# Refining a nanobody against sulfurtransferase TusD

The target, TusD: MRFALMVTGPAYGTQQASSALQFAQAVLAEGHELSSVFFYREGVYNANQFTSPASDEYDLVRGWQALNETQGVELHICVAAALRRGVADETEAKRLGLSGANLQHGFTLSGLGALAQAALTCDRMVQF

The starting nanobody, numbered sequentially like the target: EVQLVESGGGLVQAGGSLRLSCVASGIISPFSLLAWYRQPPGNERDWVATIIGSKTKYADSVKGRFTVSRDNAKNTLYLQMNSLEPEDTATYYCWDGYRNIWGQGTLVTVSS

The predicted pose of the binder on its target:
């Protein structure tokens, strides 16, 4: 079964993102396909490389990066939601005259077209 | 809390083999994404191999030479390394992606 996820909760302060990451790992472990995760609203904070959790907390930002690196899961960050919340890649940072970029490696700024494509091609879409 | 401890590193000649073990101090979820990474001297930590469920994946540089496996009854992750090359010299780390915890590492030195 092919899954896509939508994550609207921030990396910390709720259990939405941690539940999403655990679900993603369970889907893959059960032999299903997870093609993409789309981060929207506060979910864009999952891609902020400056996130530095305490040593006894789960590092969600690097947990997501590992799924991209090792499993090929696409990690799409809504560009409008990200820029509104201060998350930018090198391209957008230069275009906007920002002092630097903070998008974690493994994530891609994307438009709503990526979400639409995932919804049209997956068997299940799960929102967190 | 779960801790990960790597062992099995050492000095080996090029062409040789080593088997690394990573033992967890507690139960690891069968859904955990488990991985081996390595950090060559003076370089960044690089991904080597991953196992999740029954699926395995490998970095191109180690495909066909390295095999990752797990023994859930022993809470142990393995890395079988064959046809070792000097470029494989690194500190090897195991990683539990479910809890995002790392072991302390085991040094592998491959001499020419």
């Amino acid at each position: 079964m092919r899954f896509a996820l939508m994550v609207t909760g921030p990396a910390y302060g709720t259990q939405q993102a941690s539940s999403a990451l655990q679900f993603a790992q369970a889907v893959l472990a059960e032999g299903h396909e997870l093609s993409s995760v789309f981060f929207y609203r506060e979910g864009v904070y999952n891609a902020n490389q400056f996130t530095s959790p305490a040593s006894d907390e789960y590092d969600l930002v690097r947990g997501w990066q590992a799924l991209n690196e090792t499993q090929g899961v696409e990690l799409h960050i809504c560009v409008a939601a990200a820029l509104r919340r201060g998350v930018a890649d090198e391209t957008e940072a230069k275009r906007l005259g920002l002092s630097g970029a903070n998008l974690q490696h493994g994530f891609t700024l994307s438009g709503l077209g990526a979400l639409a494509q995932a919804a049209l091609t997956c068997d299940r879409m799960v929102q967190f | 809390e779960v801790q990960l401890v790597e062992s099995g590193g050492g000095l080996v000649q090029a062409g040789g083999s080593l088997r690394l073990s990573c033992v967890a101090s507690g139960i690891i979820s069968p859904f955990s994404l488990l991985a081996w990474y390595r950090q060559p001297p003076g370089n960044e930590r690089d991904w080597v191999a991953t196992i999740i469920g029954s699926k395995t994946k490998y970095a191109d540089s180690v495909k066909g030479r390295f095999t990752v496996s797990r023994d859930n009854a022993k809470n142990t992750l393995y890395l079988q390394m064959n046809s070792l090359e000097p470029e494989d010299t690194a500190t090897y780390y195991c990683w539990d992606g479910y809890r995002n915890i790392w072991g302390q590492g085991t040094l592998v030195t491959v001499s020419s």

All structures and binding effects here are computed predictions, not measurements.

## Trial 1: F31V/S32G/G97D

Problem: The binder's F31 rests on target A26, A29 and E30, S32 grazes target Q25, and G97 makes a backbone hydrogen bond with Q25. What does swapping all three do?

Solution: Predicted binding is much weaker, with no reliable pose. Valine may cover too little helix, or aspartate may crowd the space glycine leaves.

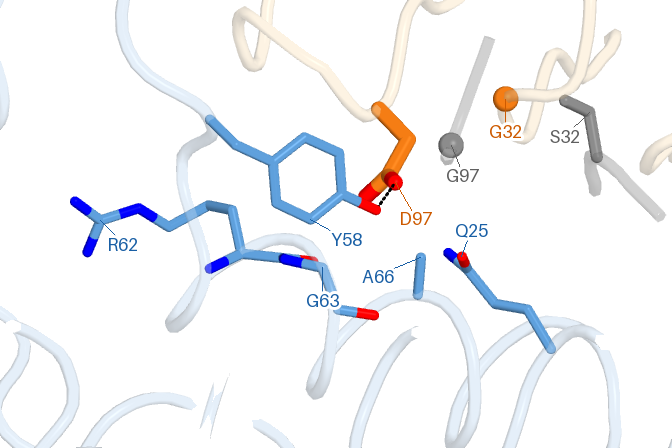
G97D and S32G near target Q25, Y58 and R62, with old side chains gray, new ones orange and target residues blue. Here and below, any dashes link polar atoms that lie close in one sampled model; the text goes by what most predictions agree on, which may be fewer bonds.

## Trial 2: F31R/K55R/Y98L

Problem: F31 covers target A26, A29 and E30, K55 skims target H32, and Y98 hydrogen-bonds with target Q22 and Y58. How do two arginines and a leucine compare?

Solution: The modelled interaction gets much stronger, making this the baseline. R31 forms a salt bridge with target E30. R55 lies against target L28 and hydrogen-bonds to Q71 and the H32 backbone. L98 nestles against target L21, Q22 and Y58, with a backbone bond to D59. Any of these could drive the gain.

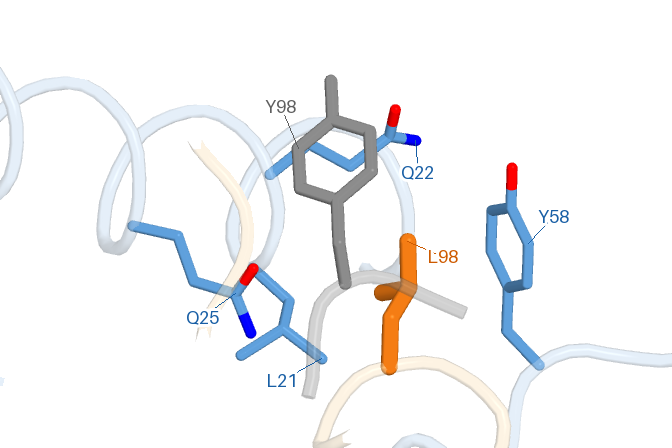
Y98L beside target L21, Q22, Q25 and Y58.

## Trial 3: S32D/G53S/L98V

Problem: S32 and G53 only brush target Q25 and A29, while L98 contacts target L21, Q22, Y58 and D59. What follows from enlarging the first two and shortening the third?

Solution: The variant comes out far behind in the prediction and lacks a dependable pose. Valine may not reach leucine's partners, though either other swap could be responsible.

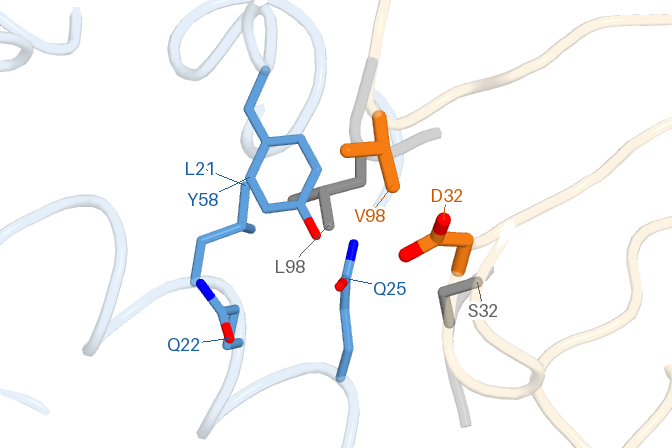
L98V and S32D with target L21, Q22, Q25 and Y58.

## Trial 4: T50K/I52T/R55K

Problem: In CDR2, T50 touches target T70, I52 covers target Q25, L28, A29 and Q71, and R55 bonds with target H32 and Q71. Do lysines and a threonine suit this loop?

Solution: The predicted effect is strongly negative, and the placement is uncertain. Threonine offers less nonpolar surface than isoleucine, and K50 may be too long for its spot.

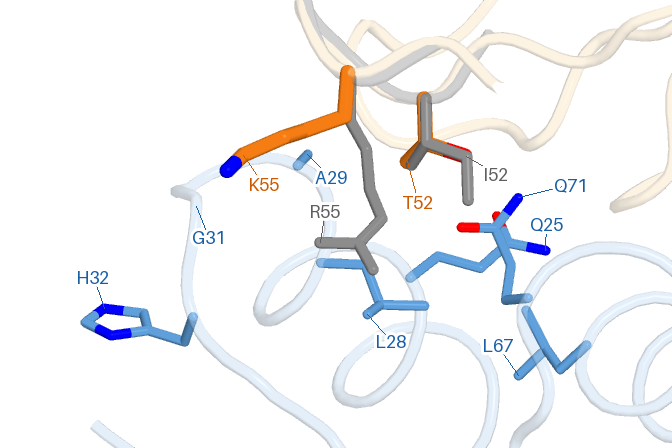
I52T and R55K, laid onto the earlier pose, near target L28, A29, H32 and Q71.

## Trial 5: I52F/R55N/L98S

Problem: I52 and R55 share target L28 and Q71, and L98 meets target L21, Q22 and Y58. What happens with a ring at 52 and small polar residues at the others?

Solution: No trustworthy pose emerges, and predicted binding is far weaker. Asparagine and serine probably sacrifice reach, while phenylalanine may be too bulky.

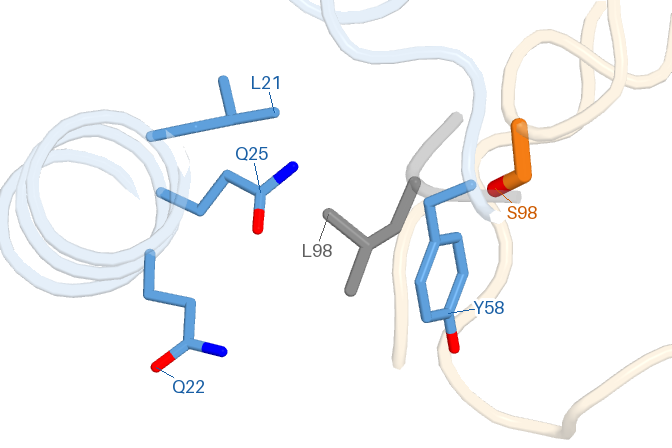
L98S beside target L21, Q22, Q25 and Y58.

## Trial 6: L33F/G53E/L98F

Problem: L33 makes a backbone hydrogen bond with target Q25, G53 grazes target A29, and L98 lies against target L21, Q22 and Y58. How does added bulk fare?

Solution: It falls far behind in the prediction, without a convincing pose. Crowding is plausible, but cannot be pinned on one swap.

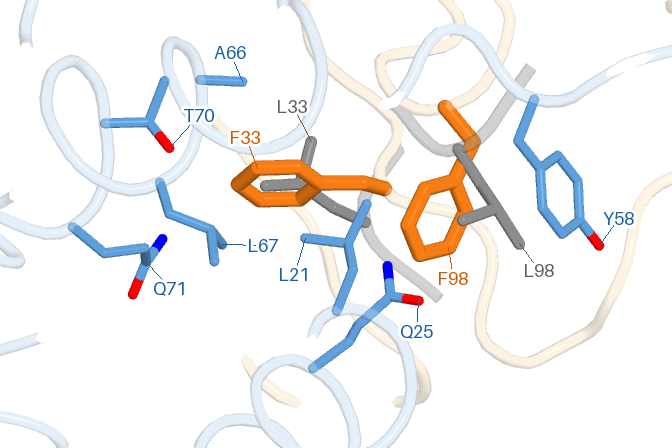
L98F and L33F near target L21, Q25, Y58 and Q71.

## Trial 7: I52L/K57R/N100T

Problem: I52 spans target Q25, L28, A29 and Q71, K57 skims target T70 and Q71, and N100 bonds to target D59 and touches R62. Do conservative swaps matter?

Solution: Predicted binding is stronger, and all three join the baseline. R57 settles against target T70 and Q71 and bonds to the Q71 backbone, perhaps helped by its broad guanidinium group. L52 keeps its partners except Q25, and T100 bonds to the target's D59 backbone. Elsewhere, L98 loses its packing with target L21 and Y58.

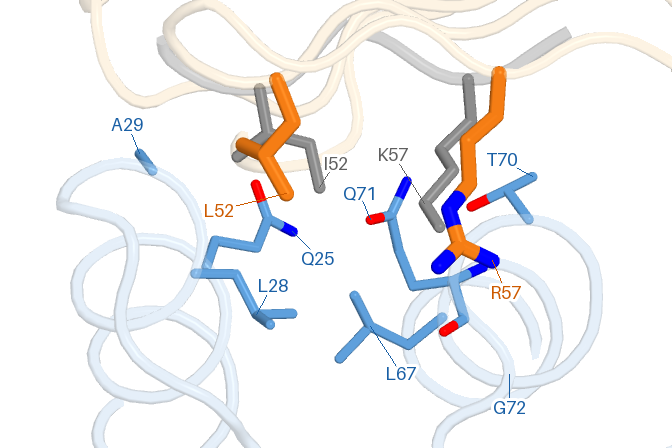
I52L and K57R near target L28, A29, T70 and Q71.

## Trial 8: I28L/S32A/R99P

Problem: The binder's I28 has no lasting target contact, and S32 and R99 merely brush target Q25 and Y58. Are such peripheral positions free to change?

Solution: The modelled interaction gets much weaker. The new residues make little or no contact, but L33 loses its hold on target Q25. Altered loop shape, perhaps from proline's rigid backbone, could explain this.

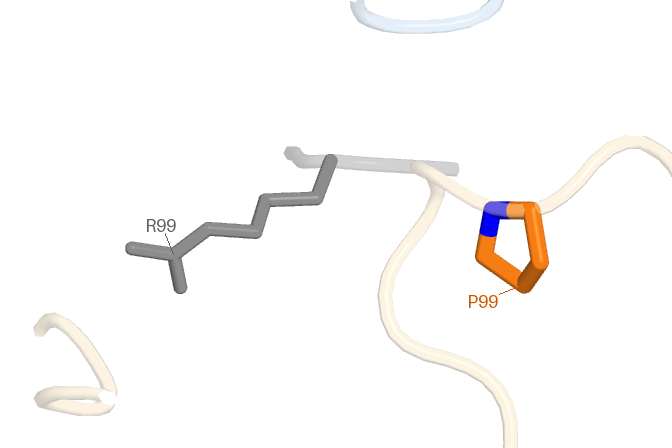
R99P, with the old binder laid onto the new pose and no target residue close enough to draw.

## Trial 9: T50S/R55D/L98H

Problem: T50 leans on target T70, R55 hydrogen-bonds to target Q71, and L98 now rests on target Q22 and Q25. What do a lost methyl, a reversed charge and a polar ring bring?

Solution: Predicted binding is far weaker, and the nanobody docks differently. D55 meets target Y58, H98 grazes target Q49 and H105, and S50 hardly reaches T70. The swaps apparently remove support for the earlier pose.

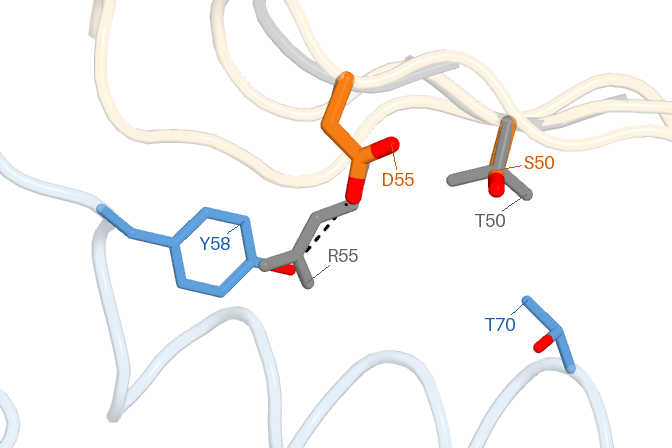
R55D and T50S with target Y58 and T70, the old binder laid onto the new pose.

## Trial 10: R31Q/L52S/R99F

Problem: R31 covers target A26 and A29 and pairs with E30, L52 contacts target L28, A29 and Q71, and R99 skims target Y58. How do glutamine, serine and phenylalanine do?

Solution: The predicted effect is heavily negative, leaving no credible pose. A likely contributor is that both 31 and 52 shrink, uncovering the target helix around A29.

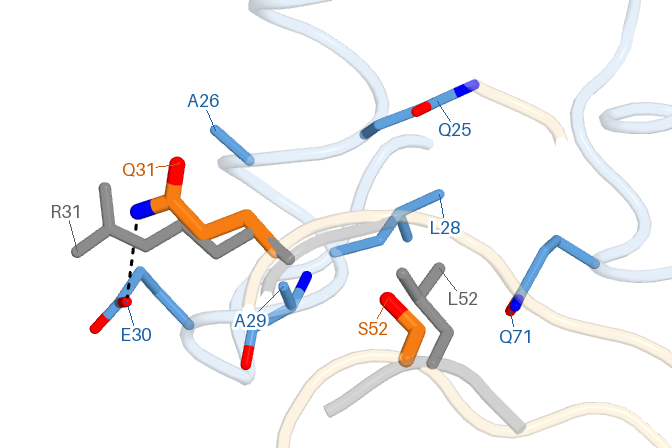
R31Q and L52S near target A26, L28, A29 and E30.

## Trial 11: S32Q/G53V

Problem: S32 and G53 sit just at the edge of target Q25 and A29. What do larger side chains do here?

Solution: They come out far behind in the prediction. V53 does reach target A29, but Q32 finds no stable partner, R31 loses packing on target A26 and E30, and L33 loses its Q25 bond. The extra bulk may displace CDR1.

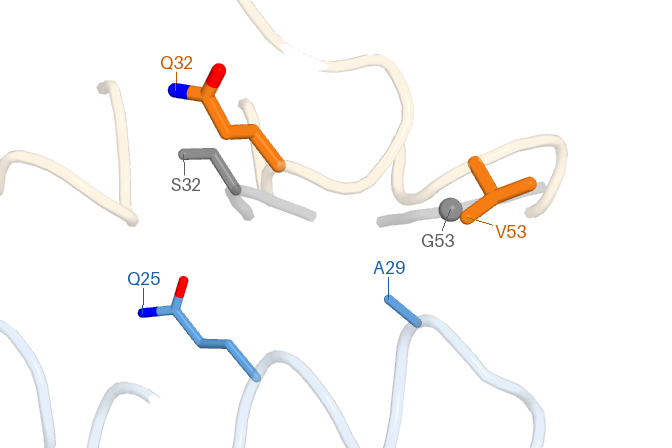
G53V and S32Q beside target Q25 and A29.

## Trial 12: R57H/L98F/R99I

Problem: R57 holds target T70 and Q71, L98 rests on target Q22 and Q25, and R99 brushes target Y58. Can two rings and an isoleucine take over?

Solution: Predicted binding is weaker. F98 keeps both partners and adds backbone hydrogen bonds, and I99 still skims Y58. H57 only grazes T70 and Q71, and R55 loses its Q71 bond, suggesting histidine is too short.

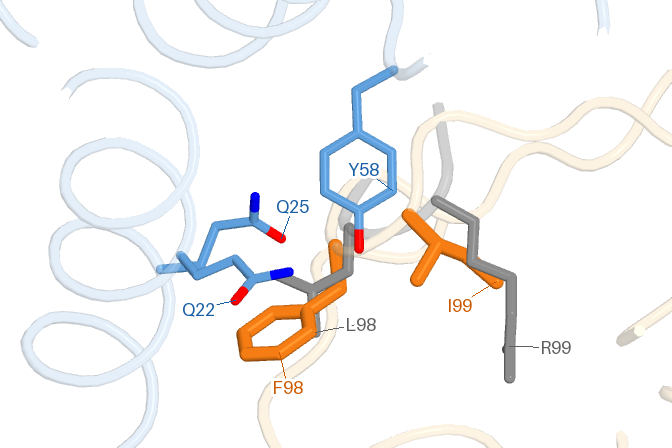
L98F and R99I near target Q22, Q25 and Y58.

## Trial 13: L33V/R55K

Problem: L33 touches target Q25 and Q71 and makes a backbone bond with Q25, while R55 bonds to Q71. Are close chemical relatives interchangeable here?

Solution: The modelled interaction gets far weaker, with no settled pose. Valine may not span both glutamines, and lysine offers fewer hydrogen-bonding options than arginine.

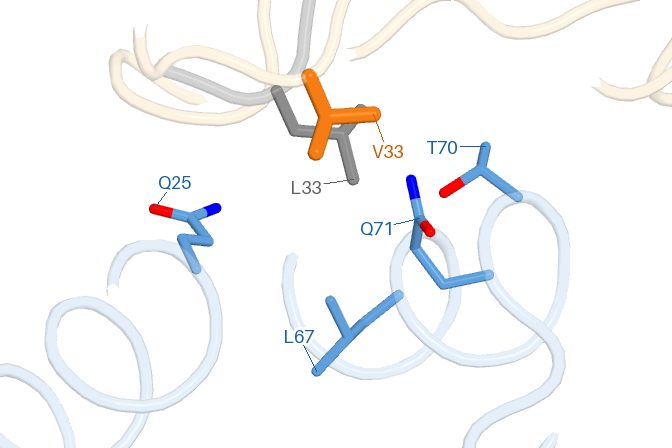
L33V among target Q25, L67, T70 and Q71.

## Trial 14: R31Y/L52I

Problem: R31 lies across target A26, A29 and E30 with a salt bridge to E30, and L52 contacts target L28, A29 and Q71. What do tyrosine and a return to isoleucine offer?

Solution: This pair comes out ahead in the prediction and becomes the baseline. Y31 covers the same residues and hydrogen-bonds to E30, so a salt bridge seems dispensable. I52 regains target Q25 in place of Q71, and framework Y37 bonds to target E69. Either swap could be behind the gain.

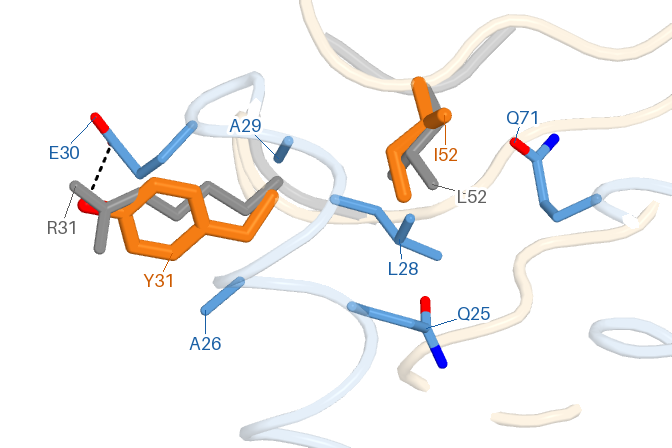
R31Y and L52I near target Q25, A26, L28, A29 and E30.

## Trial 15: I52T/R55L

Problem: I52 covers target Q25, L28 and A29, and R55 bonds to the target's H32 backbone. What if the polar and nonpolar roles are exchanged?

Solution: The predicted effect is negative. T52 keeps L28 and bonds to the A29 backbone, while L55 only skims target Q71. The new bond probably cannot repay the lost packing and arginine's bond.

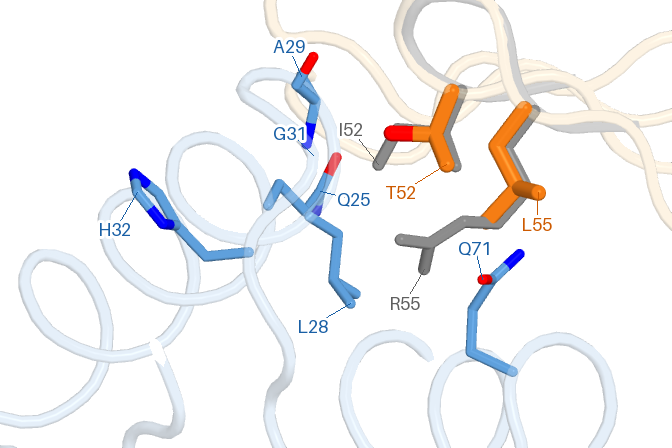
I52T and R55L near target L28, A29, H32 and Q71.

## Trial 16: I52T/R57H/W95P

Problem: I52 sits on target Q25, L28 and A29, R57 bonds to the backbone of target T70 and Q71, and W95 lies on target R62 and A66. How do three smaller residues fare?

Solution: Predicted binding is much weaker, and the pose is unreliable. Three patches presumably lose contact at once, and proline may also distort CDR3.

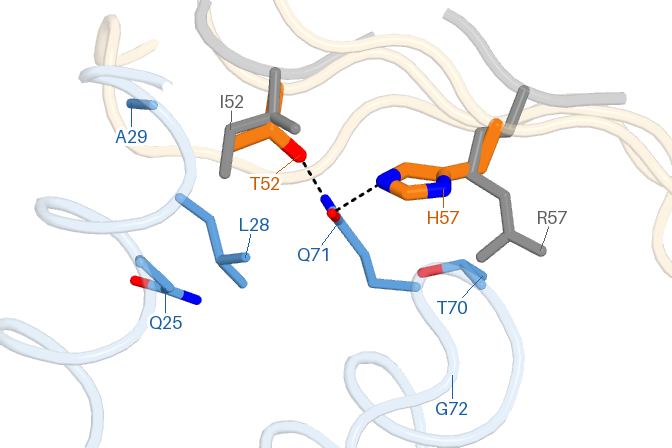
I52T and R57H near target L28, A29, T70 and Q71.

## Trial 17: R57H/R99Y

Problem: R57 grips target T70 and Q71, whereas R99 hardly meets target Y58. What do rings at both positions do?

Solution: The variant lands far behind in the prediction. Y99 packs against target E57 and Y58, but H57 barely reaches T70 and Q71, and framework Y37 and W47 let go of target E69. Gains around CDR3 apparently cannot offset these losses.

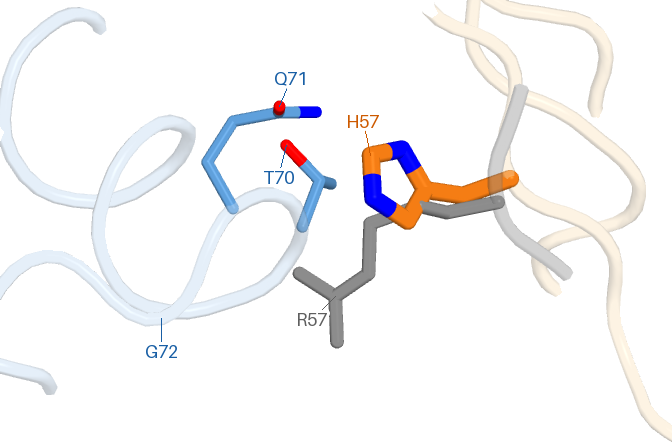
R57H beside target T70, Q71 and G72.

## What TusD wants from a binder

The best design comes from trial 14 and carries F31Y/K55R/K57R/Y98L/N100T. It has a confidently modelled interface and much stronger predicted binding than the start.

Its sequence: EVQLVESGGGLVQAGGSLRLSCVASGIISPYSLLAWYRQPPGNERDWVATIIGSRTRYADSVKGRFTVSRDNAKNTLYLQMNSLEPEDTATYYCWDGLRTIWGQGTLVTVSS

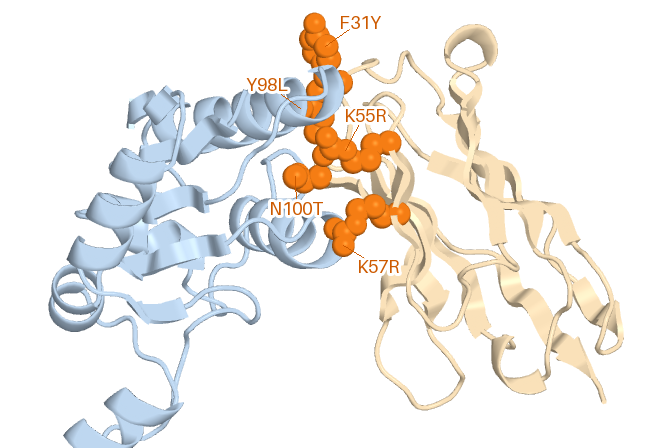
The final complex, with the target pale blue, the binder pale orange and side chains that differ from the start as orange spheres.

Every swap came in a group, so preferences at single positions are inferences. Along the target helix from Q22 to E30, the predictions favor nonpolar cover with well-placed hydrogen bonds: tyrosine at binder position 31 to cover the alanines and reach E30, isoleucine or leucine at 52, and leucine at 33 and 98, with G97 bonding to target Q25 through its backbone.

They also favor arginines at binder positions 55 and 57, long enough to reach the target backbone at H32, T70 and Q71. The binder's Y37, W47 and T50 hold target E69 and T70, W95 covers target R62 and A66, and T100 bonds to target D59.

The predictions argue against shortening those arginines, putting small polar residues at 52 or 98, enlarging S32 or G53, and introducing proline into CDR3.